# Designing a minibinder for a BFN domain-containing protein

The target is a BFN domain-containing protein.

Target sequence: MIVLDVLGVRVEMPTNSPIVLLRERDGQRYVPIWIGAPEATAIAYAQQGVEPPRPLTHDLMATVITSLGRTLETVHITSVEENVFYAELHFDQGVVISSRPSDAIALALRTGTSILAPESLLEEVGITMAVEEEDEVERFREFLDQVSAEDFEEPAEHQEGSHDDGPPGDGPRTP

Starting binder sequence: RSEINDYVYRKLGEIRSVKFLERVSFDGTEYDYYLVMYIDDDGVRRYALIVVIERDGRRYLKINYFDR

The predicted pose of the binder on its target:
């Protein structure tokens, strides 16, 4: 079993399809997982140390576990099938409950529980980010170079620069 | 040097690795997601998501930082 750390989570507004990025603790492999917006917020709050005045769902789940006298020992990201990731909550006394990875991660962060994955999962879906991959970076820069200044602008209804992008400018064209 | 490459350089500095993750089409808009590794001003490896958004013949770039 490989230990994964939560590198971060980002909310992607257009499809309401946030992404959580997991990193192999003692390696160079990464596992990106598309997750739901409520769960992404729960993960972000846990990473930032945000404590809402009232418990959110994952805070409540952690309290229920403890109040019922149970211990969440580990969470596992177990497999992927047809682009769907599966997870398991492993409790004391051998109890195992199926979970979405997003919920398992949100809960693990709140309970200080390790997130594990089998080597086979990382072999199937792990992404290695090698330093100095010149060909891929070059192709990416060439892709960006094909975008004109006029293609780099906000949607027509939103011209005030309320986002982190600069003035009207380039957006990538399809290669 | 395109304006968007200059913009990306100002925000991230020098990109060291990039991986295409996925293209998503939703409601007439196309989203290309890239995971990038860059070195920040302090020499630390950082990660970001670059999203290229295309709608109505216009393209937008958004940078989402994982570590900030």
């Amino acid at each position: 079993m490989i230990v994964l750390d939560v590198l971060g989570v980002r909310v992607e507004m257009p499809t309401n399809s946030p992404i959580v990025l997991l990193r192999e603790r003692d390696g160079q492999r990464y596992v990106p997982i598309w997750i739901g917006a409520p769960e992404a917020t729960a993960i972000a709050y846990a990473q930032q140390g945000v404590e809402p005045p009232r418990p959110l769902t994952h805070d409540l789940m952690a309290t229920v576990i403890t109040s019922l006298g149970r211990t969440l020992e580990t969470v596992h990201i177990t497999s992927v099938e047809e682009n769907v990731f599966y997870a398991e909550l492993h409790f004391d006394q051998g109890v195992v409950i199926s979970s979405r990875p997003s919920d398992a991660i949100a809960l693990a962060l709140r309970t200080g529980t390790s997130i594990l994955a089998p080597e086979s999962l990382l072999e199937e879906v792990g992404i290695t980010m090698a330093v100095e991959e010149e060909d891929e970076v070059e192709r990416f820069r060439e892709f960006l170079d094909q975008v004109s200044a006029e293609d780099f602008e906000e949607p027509a209804e939103h011209q005030e620069g309320s986002h982190d992008d600069g003035p009207p400018g380039d957006g990538p064209r399809t290669p | 040097r395109s304006e968007i490459n200059d913009y990306v350089y100002r925000k991230l500095g020098e990109i060291r690795s990039v991986k295409f993750l996925e293209r998503v089409s939703f409601d007439g808009t196309e989203y290309d997601y890239y995971l990038v590794m860059y070195i920040d001003d302090d020499g630390v490896r950082r990660y970001a998501l670059i999203v290229v958004i295309e709608r109505d013949g216009r393209r937008y770039l958004k940078i989402n930082y994982f570590d900030r």

All structures and binding outcomes here are computed predictions, not laboratory measurements.

1. What does K11N/R16L/Y60Q/L61F do to the starting binder, the first parent? Binder Arg16, on strand 1, forms a salt bridge with target Glu132 and backbone hydrogen bonds with Glu132 and Glu133. The other three make little contact.

Result: Predicted affinity is lower. Binder Phe61 meets target Leu144, but Leu16 cannot form the salt bridge and loses the Glu133 bond, which may contribute.

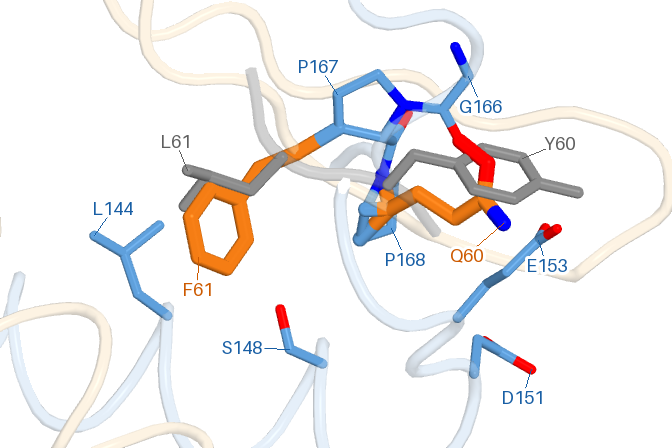
Y60Q/L61F (old side chains gray, new orange) near target Leu144, Ser148 and Asp151 (blue). Only one of the repeated predictions is pictured each time, with dashes for its possible hydrogen bonds; the text goes by what most predictions agree on, which may be fewer bonds.

2. How does Y7D/R16Y/Y33K/L61Y fare? Besides changing binder Arg16 and Leu61, it replaces helix residue Tyr7, against target Phe152, and strand 2 residue Tyr33, against target Glu12 and Trp34.

Result: It is expected to hurt. Binder Lys33 gains a salt bridge to target Glu12, but position 16 loses its own and Asp7 leaves target Phe152. These losses may outweigh the gain.

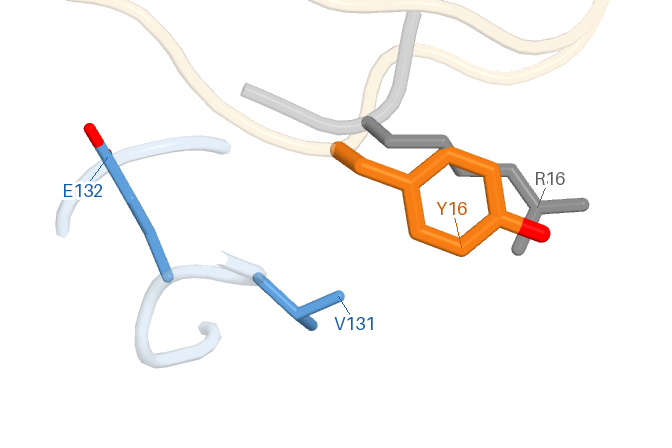
R16Y beside target Val131 and Glu132.

3. What about S17R alone? Binder Ser17, on strand 1, hydrogen-bonds to the backbone of target Ala130.

Result: The mutation is computed to be unfavorable. Arginine keeps that bond and lies along target Met129 to Val131, but the binder moves and its Arg16 salt bridge breaks. The longer side chain may be accommodated at its neighbors' expense.

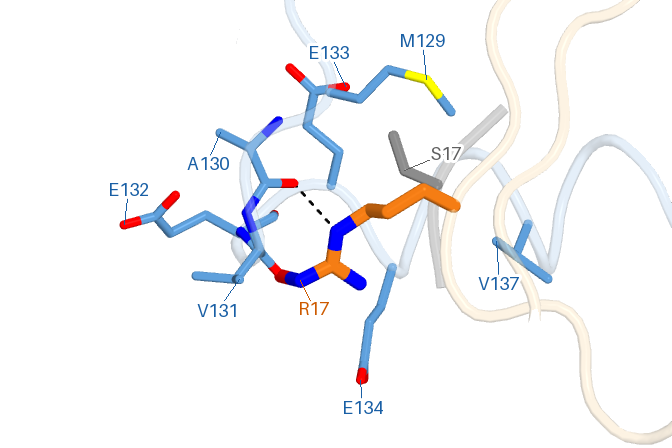
S17R with target Met129, Ala130 and Val131.

4. What follows from Y7I/Y33K/Y47W/R59D? Along with binder Tyr7 and Tyr33, it replaces Tyr47 on strand 3, which contacts target Leu7 and hydrogen-bonds to Tyr30, and binder Arg59 on strand 4, against target Val147.

Result: Predicted affinity is lower. The candidate cannot be placed reliably on the target, so contacts offer no explanation.

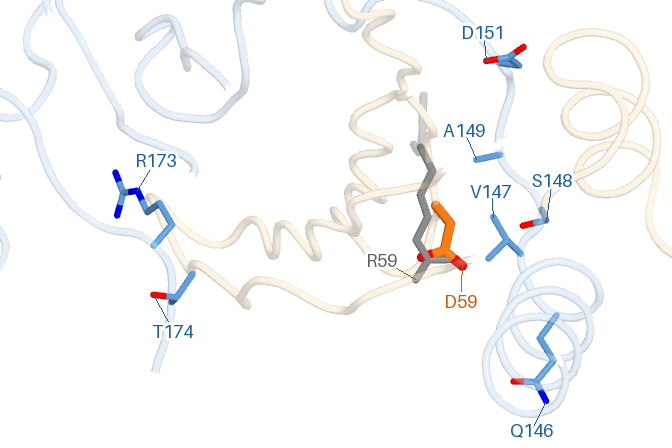
R59D near target Val147 and Asp151.

5. How does N5E/V51H/R59W/Y60F compare? In the binder helix, Asn5 hydrogen-bonds to target Asp145 and the Arg141 backbone. Binder Arg59 touches target Val147, while the other two only graze the surface.

Result: It is expected to hurt greatly, and no dependable binding geometry emerges. Glutamate beside target Asp145 could be repulsive, although its effect is not isolated.

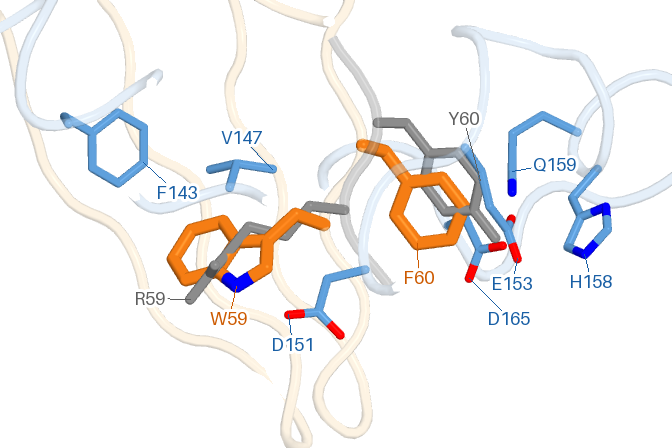
R59W/Y60F near target Phe143, Val147 and Asp151.

6. What does R23S do? Binder Arg23 sits on strand 1 without lasting target contact.

Result: Predicted affinity is about the same, and the parent stays. Serine also lacks a steady partner, suggesting that this position contributes little.

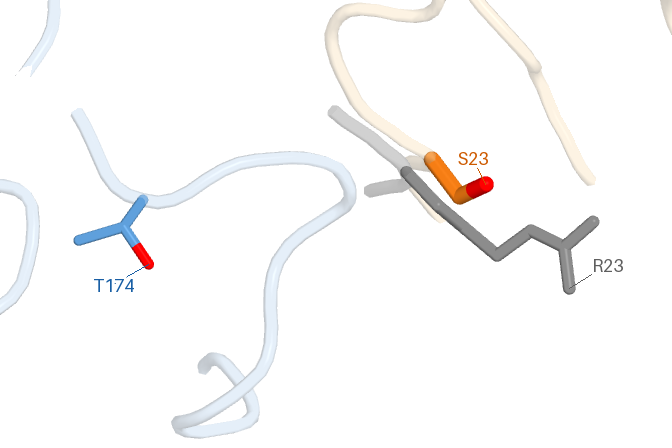
R23S with target Thr174.

7. What happens with N64L? On strand 4, binder Asn64 rests against target Arg10 and hydrogen-bonds to Glu12.

Result: Predicted affinity is higher, and this candidate becomes the parent. Leucine gives up the hydrogen bond but touches target Arg10 and Pro14, while binder Tyr33 now reaches target Pro14 and Thr15. Nonpolar contact along this loop seems worth more than the polar bond.

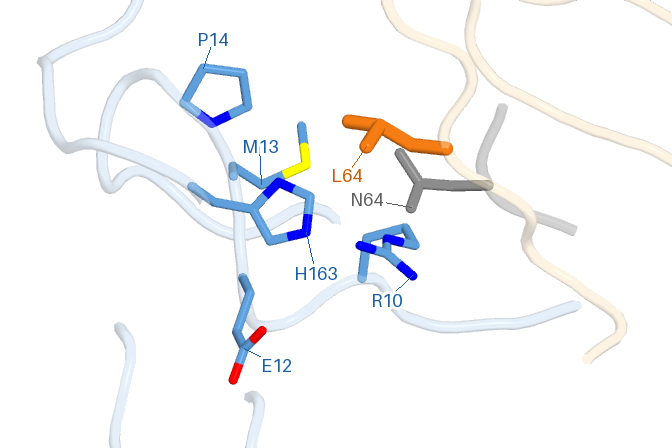
N64L among target Arg10, Glu12 and Pro14.

8. What does the charge reversal E22R bring? Binder Glu22, on strand 1, lies against target Trp34 and hydrogen-bonds to it.

Result: It is computed to be strongly unfavorable. Arginine still touches the ring but cannot accept its hydrogen bond. The binder also moves, pulling its Tyr33 off target Met13, Pro14 and Thr15, which may be the larger cost.

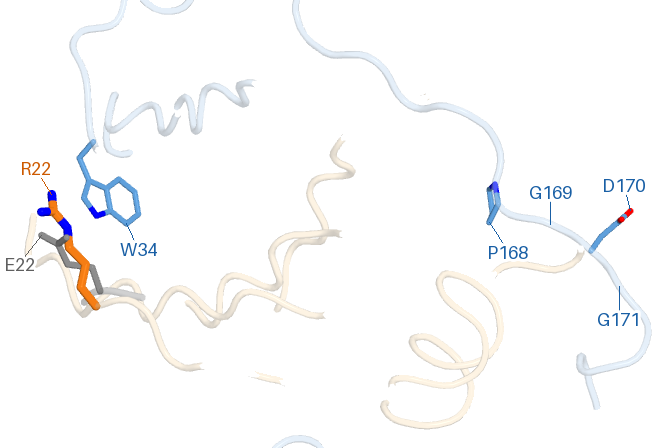
E22R beside target Trp34.

9. How does E14D/F26Q/Y31K/R45V perform? Binder Tyr31, on strand 2, covers target Pro14 and Thr15. Binder Arg45 lies near the like-charged target Arg23, and the other two make little contact.

Result: Predicted affinity is lower. The like-charge pairing disappears, but binder Lys31 only brushes target Glu12 and Thr15. Losing aromatic cover on this loop is a plausible cause.

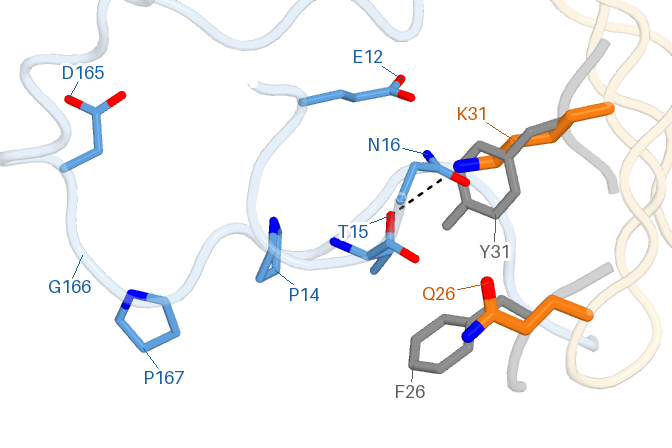
Y31K/F26Q near target Glu12, Pro14 and Thr15.

10. What comes of I15L/L21I/Y47V/Y65P? Binder Ile15, Leu21 and Tyr47 touch target Val137, Pro32 and the Leu7/Tyr30 patch, respectively. The backbone of binder Tyr65 hydrogen-bonds to target Arg10.

Result: The set is expected to help, and all four mutations pass into the new parent. Binder Leu15 meets target Phe140, while binder Ile21, Val47 and Pro65 retain target Pro32, Tyr30 and Arg10, respectively. The repositioned sheet may fit better, but no single mutation can take the credit.

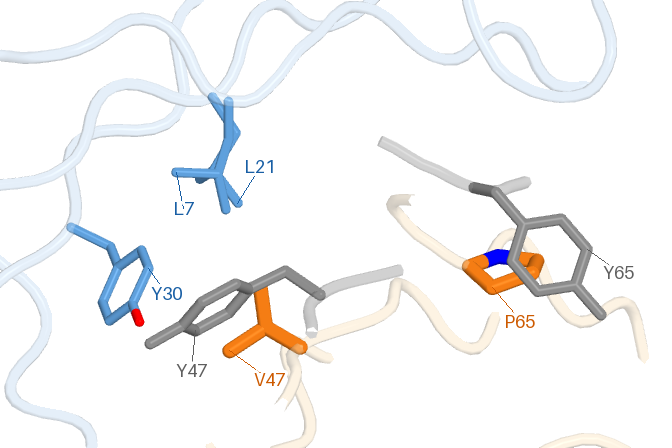
Y47V/Y65P with target Leu7, Leu21 and Tyr30.

11. Where does S17R/E22R/R59K/L64N lead? Binder Ser17 now makes only glancing contact, and Glu22 still bonds to target Trp34. Binder Arg59 touches target Phe143 and Val147, and binder Leu64 touches target Arg10 and Ser162.

Result: It is computed to be unfavorable, despite salt bridges from binder Arg17 to target Glu133 and Glu136. Binder Asn64 regains its bond to target Glu12. The earlier single mutations make S17R and the reversal of N64L plausible contributors.

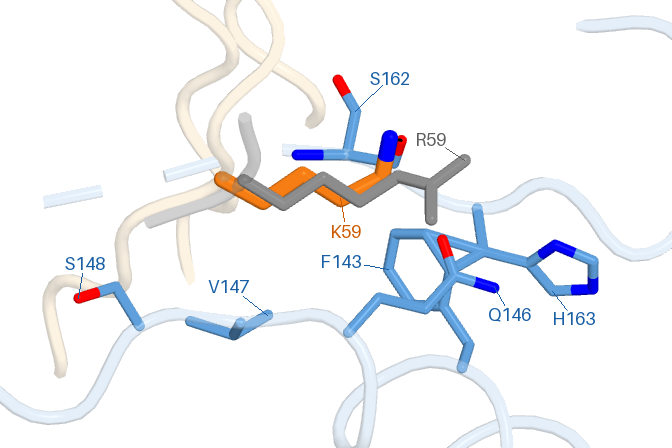
R59K with target Phe143, Val147 and Ser148.

12. What does E22R alone do in this parent, where binder Glu22 also hydrogen-bonds to target Trp34?

Result: Predicted affinity is essentially unchanged, and the parent is kept. Arginine touches the ring without the bond, and binder Ile21 gains target Trp34 and Ile127. The bond therefore seems dispensable here, and the earlier penalty probably reflects how that parent rearranges.

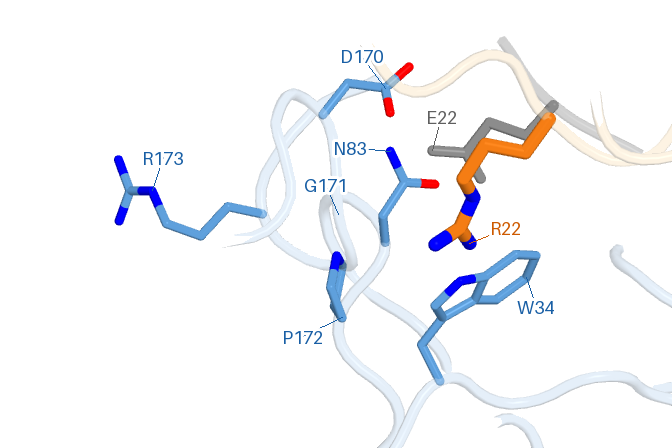
E22R near target Trp34 and Asp170.

13. What is the effect of I21L/F26S/M37V/K62H? Binder Ile21 touches target Pro32, and binder Phe26 now covers target Pro14 and Thr15. Binder Met37 meets target Met129 and Ala130, and binder Lys62 meets target Glu12 and Glu154.

Result: The combination is expected to hurt. Binder His62 hydrogen-bonds to target Glu12, but binder Ser26 loses the loop and Val37 retains only target Met129. The shorter side chains probably bury less surface.

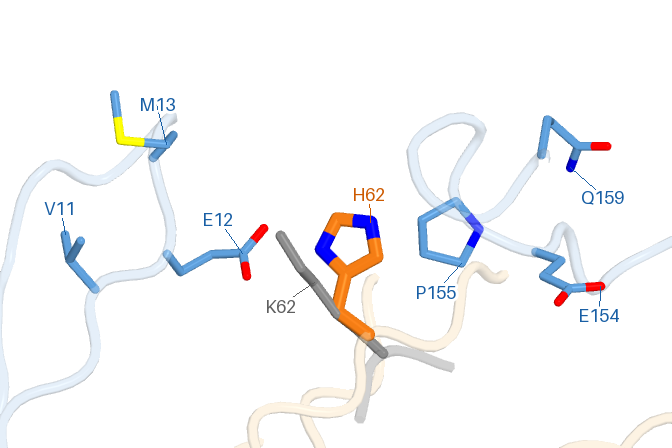
K62H near target Glu12 and Glu154.

14. How does N5L/E22Y/V36K/Y60F turn out? Binder Asn5 bonds to target Arg141 and Asp145, and binder Glu22 to target Trp34. Binder Val36 grazes target Met129, and binder Tyr60 rests on target Phe152.

Result: Predicted affinity is far lower. Binder Tyr22 stays on target Trp34, but binder Leu5 disengages, Ser2 loses its bond to target Asp145, and position 60 leaves target Phe152. Loss of the helix's polar anchoring probably contributes.

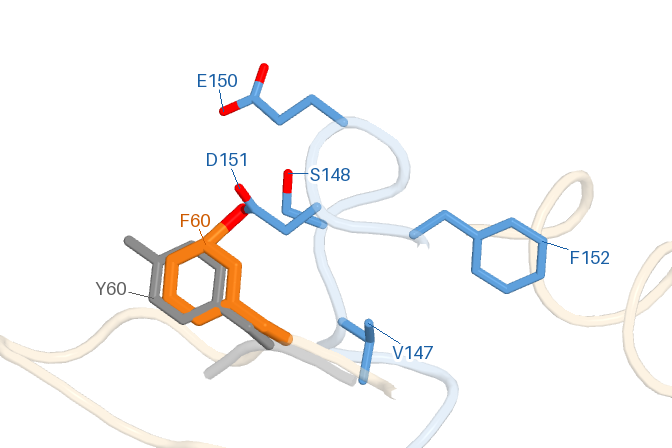
Y60F near target Asp151 and Phe152.

15. What about E14R/R16K/Y31N/I53Q? Binder Glu14 forms a salt bridge with target Arg141, and binder Tyr31 touches target Glu12 and Thr15. The other two make light contact.

Result: It is computed to be highly unfavorable, with no trustworthy placement. Putting arginine opposite arginine and removing an aromatic contact are possible causes.

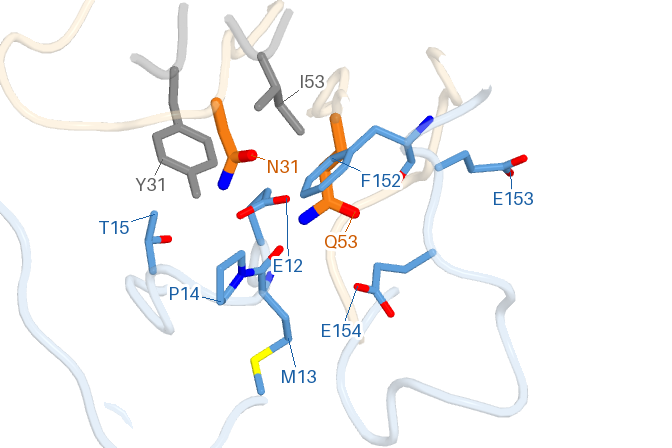
Y31N/I53Q overlaid on the parent's pose, near target Glu12, Pro14 and Thr15.

16. What does N5K do on its own? Binder Asn5 hydrogen-bonds to target Asp145 and the Arg141 backbone.

Result: Predicted affinity is much lower, and the binding geometry is uncertain. Although lysine could in principle pair with aspartate, this site appears to prefer a short, neutral amide that can reach both partners.

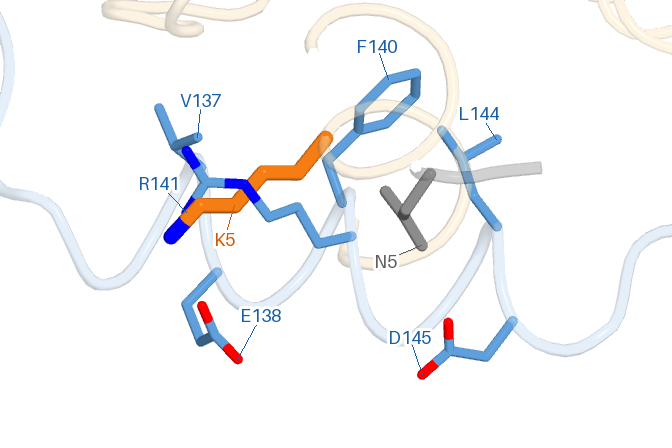
N5K overlaid on the parent's pose, beside target Arg141 and Asp145.

The best design is candidate 10, carrying I15L/L21I/Y47V/N64L/Y65P. Its predicted affinity is far higher than the starting binder's, and its interface is modelled with confidence.

Final binder sequence: RSEINDYVYRKLGELRSVKFIERVSFDGTEYDYYLVMYIDDDGVRRVALIVVIERDGRRYLKILPFDR

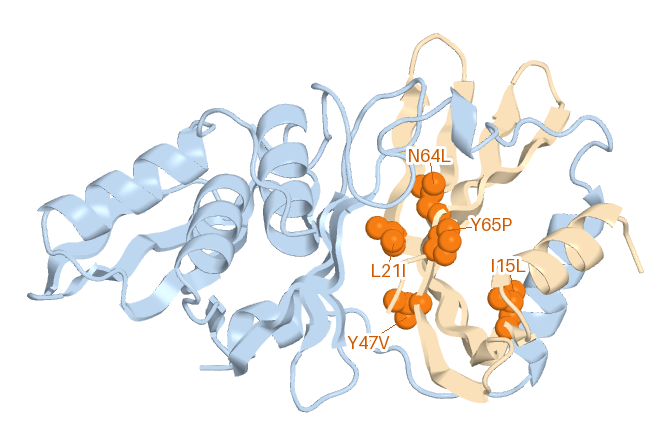
The final complex, with the target pale blue, the binder pale orange and mutated side chains as orange spheres.

The predictions favor a broad, largely nonpolar sheet against this target. Binder Leu15, Val18, Tyr34, Ile50 and Val52 cover target Phe140 and Phe143. Binder Ile21, Leu35, Met37, Val47 and Phe66 cover the surface around target Leu21, Tyr30, Pro32 and Met129. Near target Arg10 to Thr15, leucine is favored over asparagine at binder position 64. Aromatic residues also appear useful there, at binder positions 26, 31 and 33, though that evidence comes from combined mutations.

Among polar binder residues, the predictions most clearly favor Asn5, facing target Arg141 and Asp145, with weaker support for an acidic residue at position 14. They argue against lysine at binder position 5, arginine at 17 and shrinking the side chains over target Pro14 and Thr15. Arginine at binder position 22 is computed to be neutral at best, and new salt bridges do not by themselves signal higher predicted affinity.